Engineer: The target is a glyoxalase/bleomycin resistance/dioxygenase family protein from Alphaproteobacteria, and the starting design is a 63-residue minibinder. How does it sit?

Target: MTTDQALASEDSQGPPHPLSLLVARPHHTALSCRDWVKTKSFFVDLLGFQVIGEIDRREEPALSVVSGVPNGVCRFAMLERGGYHVELLKWISPEGRDVDIRQNDIGIVHIAIEVSDAQAARNLLLGEGYETISDVQSLRGGRARVFYCKGPEGIIVEFLELVPEQSWSESSALKT

Starting design: DREEIEEKIEEIQEVREELDEKAEEFRNATGEDREELRREIFELIAKLVELKAELRELIRRMQ

Backbone model:
């Protein structure tokens, strides 16, 4: 057994990098938009997020330094539901550019929202004029029903249903 | 309890079938017909959510 193997076990990775000791928790995902009213309405009115903080206009030198966006003027909202945070951003100036994101592009490609019924959620989104990439699909094992919605501004939102009755069929067998 | 779970699954399937019919009608509806269908769909979804919560509780109690 080499020295490298003696430093690790199957259930251990050794001491964490010092940076990991500074990390408290993941905090939010940020989404940039052009149409503030439409994009905010999607999360707040359709998906039931709550606004927990909002700044209509922020233009301070520190914002431009930290973001790398020169002379930035930005609108912010922090949206929350179920412990999940979405930071909604609109760059009033300089304006952002559109990006056509495919799900196999490198980087962040979607966010996910759990729903109690994926087919009902999809039908409601279609009725509001949104498109979906597919109909509802059953993932391997039958434990999830999933579709992706083309949200406002090209934001892709996955809708995920967990299927408890699949688990029930495995647990209902009794031995005599 | 097994009978209760099976009955709940059947009840959920009945609501889902009605919801599918209403959702199809909704896609083609306009005006007052569309608004009436929206209200009916809302009530069916509320019932579906309640039934699924009850099913989850029945399964939890078996284990």
């Amino acid at each position: 057994m080499t020295t490298d193997q003696a430093l690790a076990s199957e259930d251990s990775q050794g001491p964490p990098h010092p940076l990991s000791l500074l990390v408290a928790r993941p905090h939010h995902t940020a989404l940039s938009c052009r149409d503030w009213v439409k994009t905010k309405s999607f999360f707040v009115d359709l998906l039931g997020f709550q606004v927990i903080g909002e700044i209509d206009r922020r233009e301070e030198p520190a914002l431009s330094v930290v973001s790398g966006v020169p002379n930035g003027v930005c609108r912010f909202a922090m949206l929350e539901r179920g412990g999940y945070h979405v930071e909604l951003l609109k760059w009033i100036s300089p304006e952002g550019r559109d990006v056509d994101i495919r799900q196999n592009d490198i980087g962040i490609v979607h966010i996910a929202i759990e729903v109690s019924d994926a087919q009902a959620a999809r039908n409601l989104l279609l009725g509001e004029g949104y498109e979906t990439i597919s109909d509802v699909q059953s993932l391997r094992g039958g434990r999830a029903r999933v579709f992706y919605c083309k949200g406002p501004e090209g934001i892709i939102v996955e809708f995920l249903e967990l299927v408890p009755e699949q688990s029930w069929s495995e647990s209902s067998a009794l031995k005599t | 309890d097994r009978e209760e779970i099976e009955e709940k699954i059947e009840e959920i399937q009945e609501v889902r079938e009605e919801l599918d019919e209403k959702a199809e009608e909704f896609r083609n509806a306009t005006g007052e017909d569309r608004e009436e269908l929206r209200r009916e769909i809302f009530e069916l979804i509320a019932k579906l959510v309640e039934l699924k919560a009850e099913l989850r509780e029945l399964i939890r109690r078996m284990q």

Analyst: The design has two helices and no reliable placement on the target. All structures and outcomes here come from computation, not from measurements of binding.

Engineer: Take leucine in place of Arg16, on the binder's first helix, where no contacts can be assigned yet.

Analyst: That is a predicted loss against the start. The binder still has no settled position, so contacts offer no explanation.

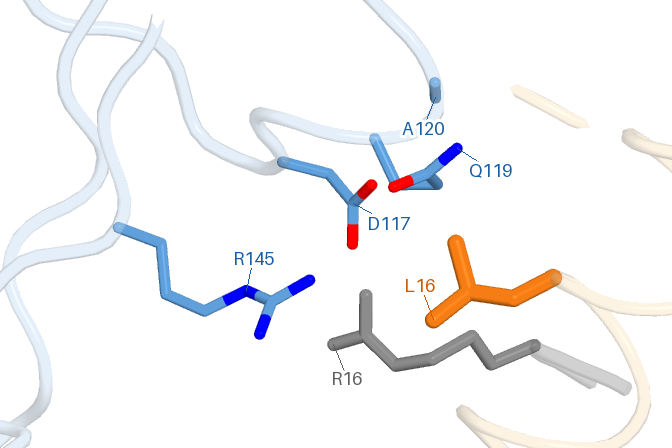
The replacement of binder Arg16 by leucine near target Asp117 and Arg145, with the old side chain gray, the new one orange and target residues blue. Throughout, dashed lines are the polar contacts of just the one model drawn; the text goes by what most predictions agree on, which may be fewer bonds.

Engineer: What about tyrosine in place of Lys52, on the second helix, also without a known partner?

Analyst: This variant is expected to be a weaker binder too, and its placement stays uncertain.

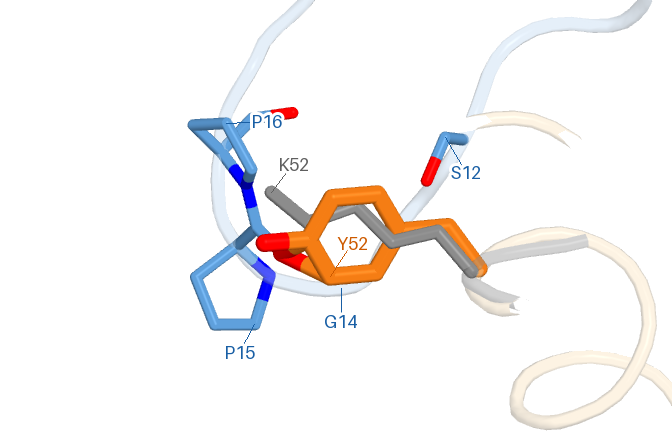
Tyrosine at binder position 52 with target Ser12, Pro15 and Pro16, the old binder overlaid on the new pose.

Engineer: And phenylalanine in place of Leu48, on that same helix?

Analyst: Another predicted loss, with no dependable pose to interpret. The start remains the running best.

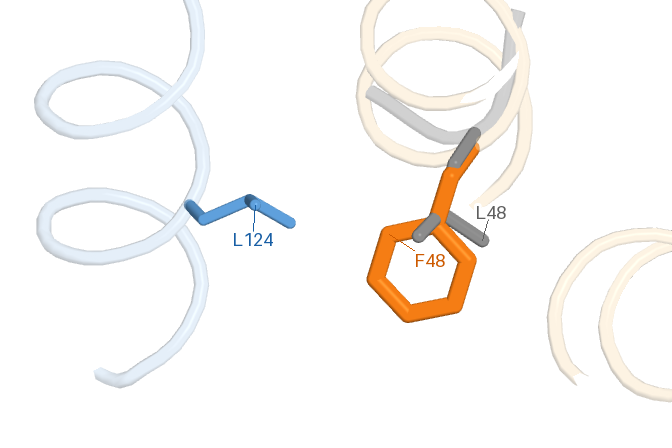
Phenylalanine at binder position 48 with target Leu124, the old binder overlaid on the new pose.

Engineer: Try histidine in place of Asp20, a first-helix residue with no established contacts.

Analyst: A large predicted gain makes this the running best. The binder now has a defined pose, with His20 hydrogen-bonding to the target's Asp117 and resting against it and Gln119. Aspartate would probably repel Asp117, whereas histidine offers a hydrogen-bond donor on a compact ring.

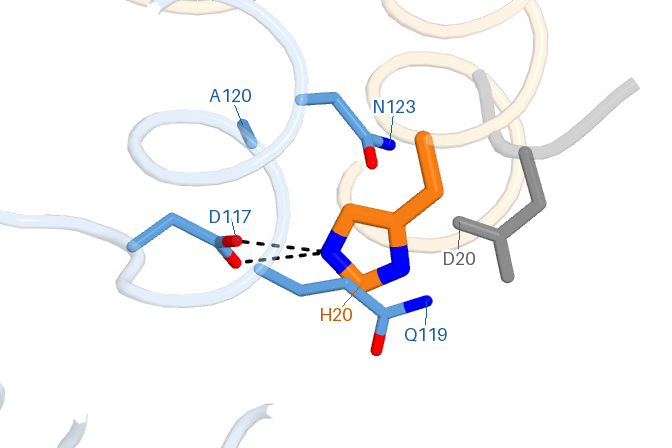
Histidine replacing binder Asp20, with target Asp117 and Gln119.

Engineer: What does lysine in place of His20 do, given those contacts with Asp117 and Gln119?

Analyst: It is expected to be a much weaker binder, and the pose becomes unreliable. A positive charge facing Asp117 is apparently not enough, so histidine's shape may matter.

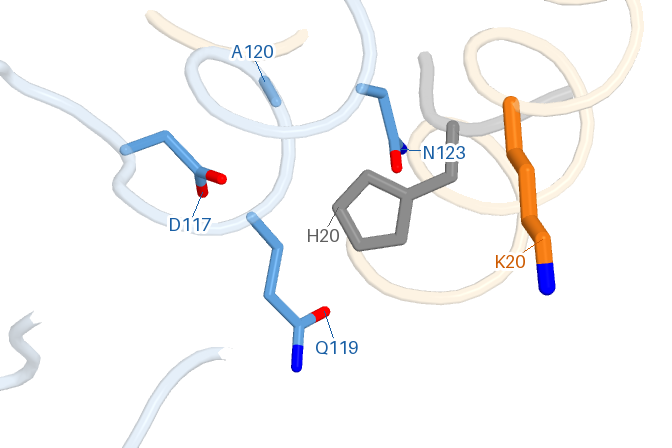
Lysine replacing binder His20, with target Asp117 and Gln119.

Engineer: Suppose we put asparagine in place of His20, and tyrosine in place of Glu6, which lies against the target's Trp168.

Analyst: Together they give a predicted loss. Tyr6 still meets Trp168, while Asn20 keeps only Gln119. Losing the bond to Asp117 is a plausible cause, though the replacements aren't separated.

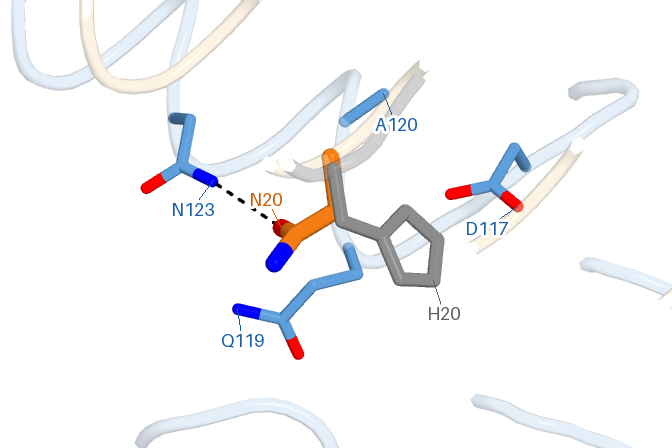
Asparagine replacing binder His20, with target Asp117 and Gln119.

Engineer: On the first helix, Ile12 grazes the target's Glu165, and Leu19 sits against Asp117 and Ala120. How about methionine in place of Ile12 and isoleucine in place of Leu19?

Analyst: The predicted loss is large. Met12 stays marginal, and Ile19 leaves Asp117 and hardly reaches Ala120, although binder Ala23 picks up the target's Asn123. Isoleucine branches closer to the backbone and may fit this spot poorly, but Met12 could share the blame.

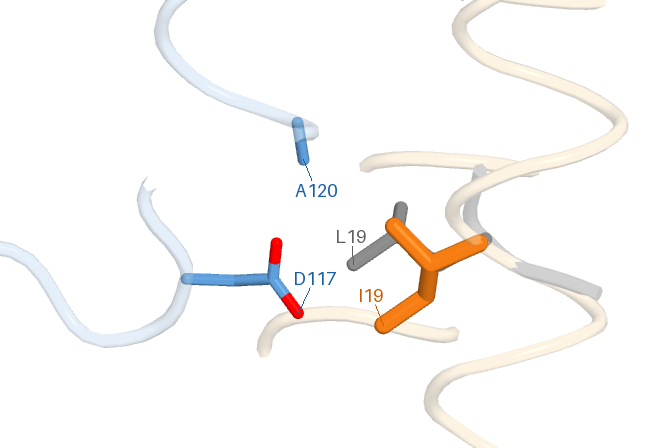
Isoleucine replacing binder Leu19, with target Asp117 and Ala120.

Engineer: Binder Arg2 leans on the target's Trp168 and hydrogen-bonds to Ser172. What about histidine in place of Arg2?

Analyst: Predicted binding is essentially unchanged, so arginine stays. His2 keeps Trp168 without the Ser172 bond, suggesting that bond adds little.

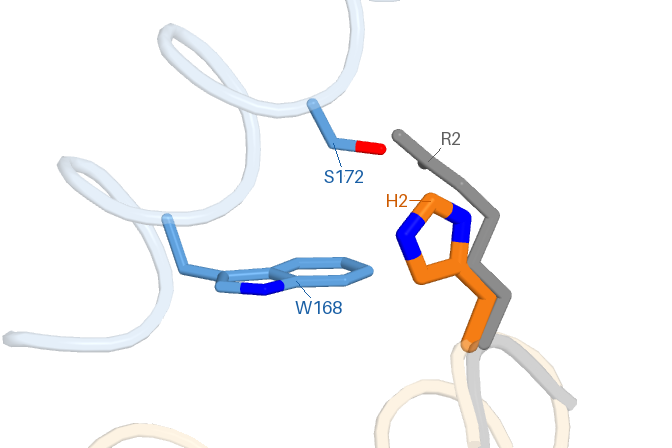
Histidine replacing binder Arg2, with target Trp168 and Ser172.

Engineer: Consider tyrosine in place of Phe26, which rests on the target's Leu124 from late in the first helix.

Analyst: This is expected to be a stronger binder and becomes the running best. Tyr26 keeps Leu124, adds Gly127 and hydrogen-bonds to Glu128. Nearby, binder Arg38 gains a salt bridge to Glu128 and Ile41 meets Leu124, while Arg27 leaves Gly127 and nears the target's Arg122. Tyrosine likely suits a spot with a greasy side chain beside an acid, serving one with its ring and the other with its hydroxyl.

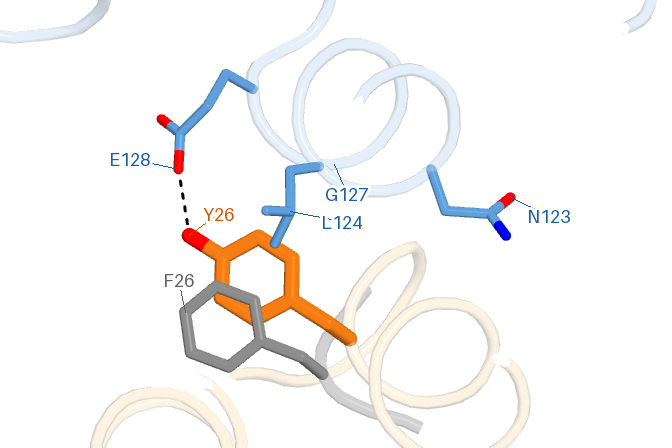
Tyrosine replacing binder Phe26, with target Leu124, Gly127 and Glu128.

Engineer: Now lysine in place of Arg27 and threonine in place of Lys52. Arg27 lies on the target's Asn123 and Leu126, hydrogen-bonding to Asn123. Lys52 bonds to the Ser116 backbone and pairs with Glu161, close to the positive Arg145.

Analyst: That variant is expected to be a far weaker binder. Lys27 retains only Leu126, and Thr52 has no lasting partner. The binder shifts, forming new polar contacts through Arg16 and Glu24 but losing packing at Ile9, Leu48 and Leu55. The lost packing may be the cost, though neither replacement can be singled out.

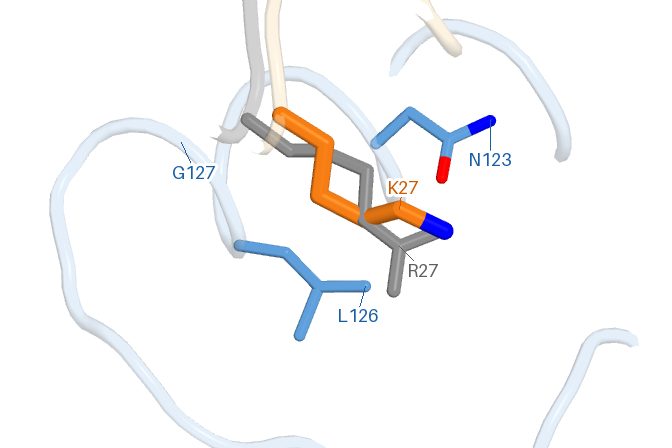
Lysine replacing binder Arg27, with target Asn123 and Leu126.

Engineer: And aspartate in place of Glu24, which only brushes the target's Asn123?

Analyst: The prediction is about level, and glutamate stays. Asp24 is equally peripheral. Binder Arg27 loses its hydrogen bond to Asn123, which therefore seems dispensable.

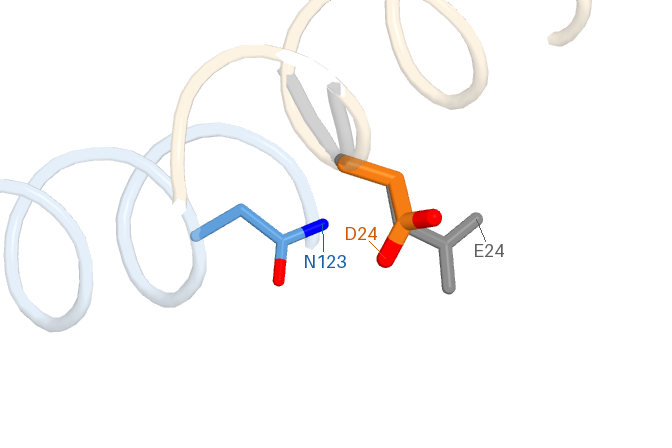
Aspartate replacing binder Glu24, with target Asn123.

Engineer: How does lysine in place of Tyr26 fare, at the contact with the target's Leu124, Gly127 and Glu128?

Analyst: It brings a large predicted loss and leaves no trustworthy pose. Lysine could in principle pair with Glu128, but it lacks the ring that phenylalanine and tyrosine both lay on Leu124, which may be what counts.

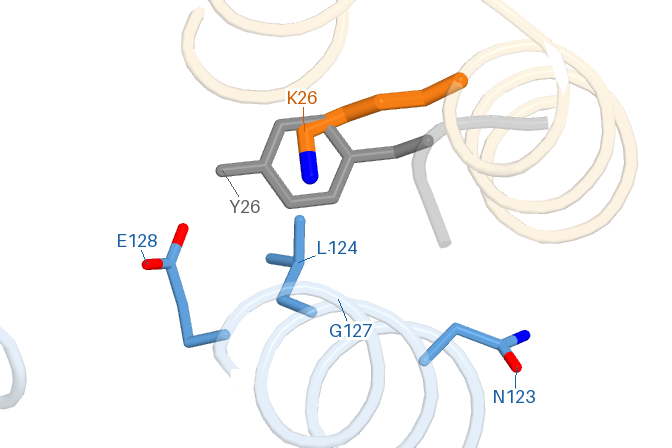
Lysine at binder position 26, overlaid on the earlier pose with target Leu124 and Glu128.

Engineer: Take tyrosine in place of both Arg16 and Arg27. Arg16 forms a salt bridge with the target's Asp117, near Arg145, and Arg27 covers Asn123 and Leu126.

Analyst: A much weaker binder is expected, again without a settled pose. Removing the salt bridge or crowding the surface with rings could each be responsible.

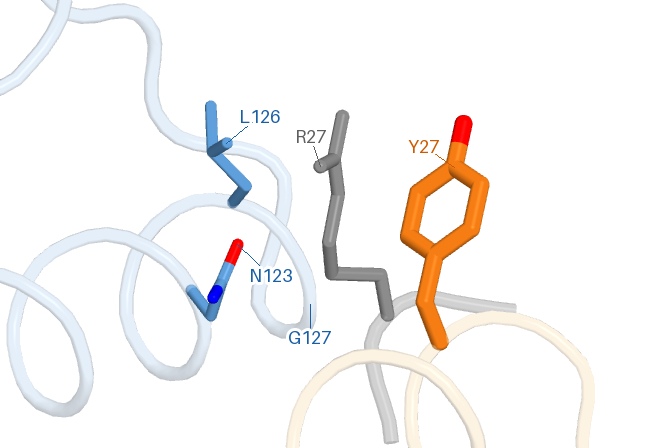
Tyrosine at binder position 27, overlaid on the earlier pose with target Asn123 and Leu126.

Engineer: What about glutamine in place of Arg38, the second-helix residue paired with the target's Glu128?

Analyst: There is no appreciable predicted change, so arginine stays. Gln38 finds no steady partner, which suggests that this salt bridge is optional and isn't the source of the gain with Tyr26.

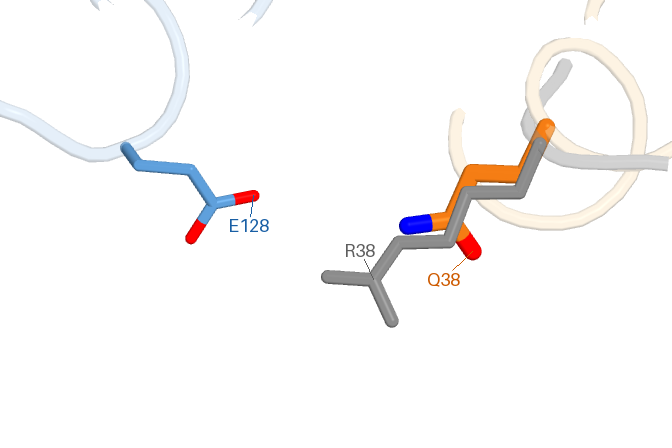
Glutamine replacing binder Arg38, with target Glu128.

Engineer: Try leucine in place of Ile5, which touches the target's Trp168, with arginine in place of His20, the partner of Asp117 and Gln119.

Analyst: The pair produces a large predicted loss, and the placement becomes uncertain. As with lysine, a long positive side chain may fit position 20 badly, but Leu5 is never tested alone.

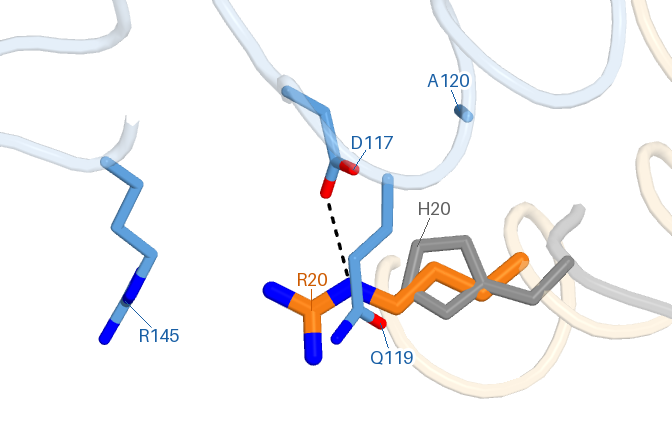
Arginine replacing binder His20, with target Asp117, Gln119 and Arg145.

Engineer: What happens with isoleucine in place of Lys52, which bonds to the target's Ser116 and Glu161?

Analyst: Predicted binding holds roughly steady, and lysine stays. Ile52 just skims Ser116 and Pro164, and binder Glu6 leaves Trp168. However, binder Arg16 takes over the Ser116 backbone bond and forms salt bridges with Glu161 and Glu165, which probably compensates.

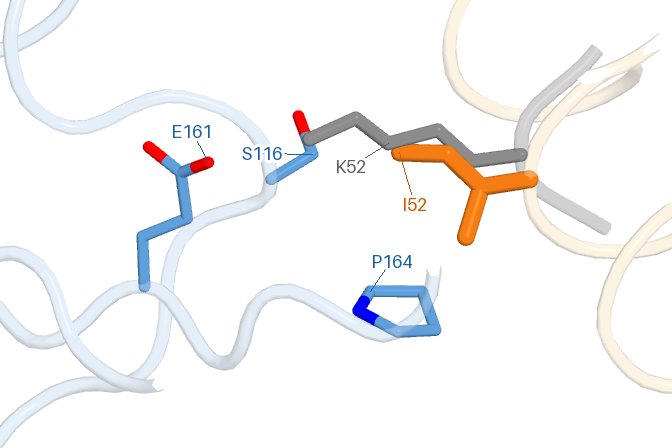
Isoleucine replacing binder Lys52, with target Ser116, Glu161 and Pro164.

Engineer: On the second helix, Ile45 lightly touches the target's Leu124, as Arg56 does Pro164. How about arginine in place of Ile45 and glutamine in place of Arg56?

Analyst: This is expected to be a far weaker binder. It docks differently, with Arg45 pairing with the target's Glu165 and Gln56 against Gln119. A charge near the greasy Leu124 may disfavor the earlier arrangement, though the two effects aren't separable.

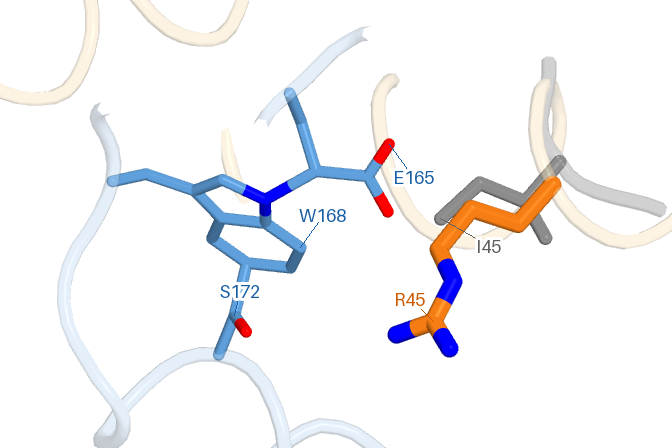
Arginine at binder position 45 with target Glu165 and Trp168, the old binder overlaid on the new pose.

Engineer: Consider valine in place of Arg27 and alanine in place of Met62. Arg27 contacts the target's Asn123 and Leu126 near Arg122, while Met62 grazes Trp168.

Analyst: A predicted gain, and this variant becomes the running best. Val27 keeps the packing on Asn123 and Leu126, giving up the hydrogen bond but also the like charge beside Arg122. Ala62 remains marginal. Relieving repulsion could explain the gain, but credit belongs to the pair.

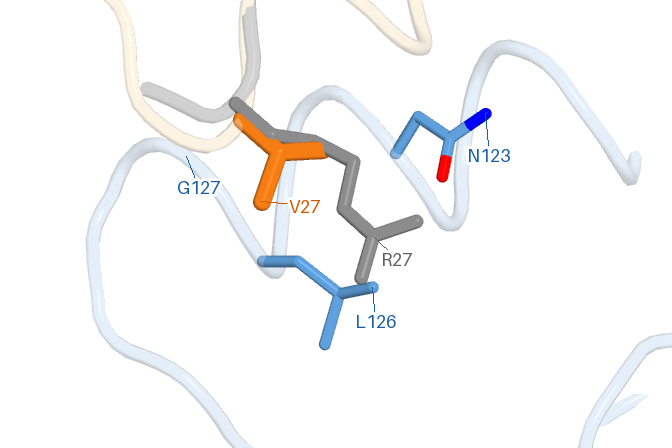
Valine replacing binder Arg27, with target Asn123 and Leu126.

Engineer: And glutamine in place of His20, at the target's Asp117 and Gln119, with leucine in place of Glu24, at the edge of Asn123?

Analyst: The result is a large predicted loss. Gln20 keeps histidine's contacts, hydrogen bond included, and Leu24 stays peripheral. Binder Ile59 loses the target's Glu165, but the contacts don't really explain a drop this size.

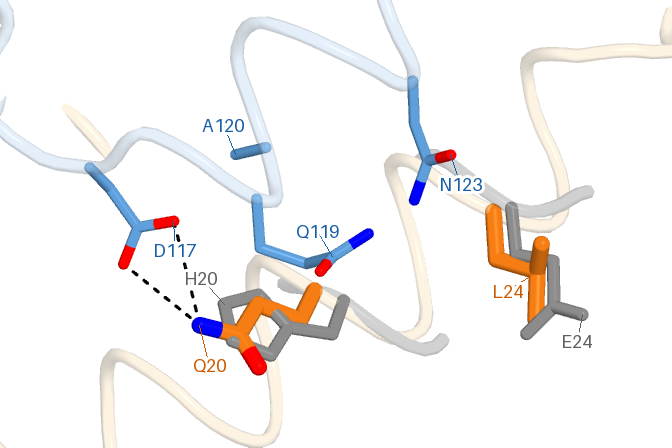
Glutamine replacing binder His20 and leucine replacing Glu24, with target Asp117, Gln119 and Asn123.

Engineer: Which design is the overall best?

Analyst: The one carrying His20, Tyr26, Val27 and Ala62. It has a confidently modelled interface and is expected to be a much stronger binder than the start.

Final design: DREEIEEKIEEIQEVREELHEKAEEYVNATGEDREELRREIFELIAKLVELKAELRELIRRAQ

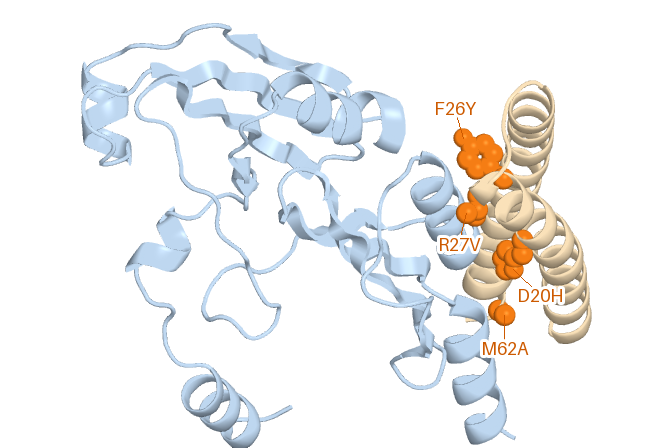
The final complex, with the target pale blue, the binder pale orange and the side chains that differ from the start as orange spheres.

Engineer: So what does this target want from a binder?

Analyst: The predictions favor histidine at binder position 20, bonding to the target's Asp117, with Leu19 and Leu48 packed alongside and Arg16 supplying a salt bridge. At 26 they favor an aromatic ring on Leu124, preferably tyrosine to reach Glu128. At 27, a small nonpolar side chain suits Asn123 and Leu126, although valine is only seen together with Ala62. At the other end, binder Ile5, Ile9, Leu55 and Ile59 provide nonpolar packing across the target's Pro164, Glu165 and Trp168.

Binder positions 2, 24, 38 and 52 each tolerate a replacement, so their polar contacts look individually less important. The predictions argue against aspartate or lysine at 20 and lysine at 26. With less certainty, since the replacements come in pairs, they also discourage asparagine, glutamine or arginine at 20, isoleucine at 19 and arginine at 45.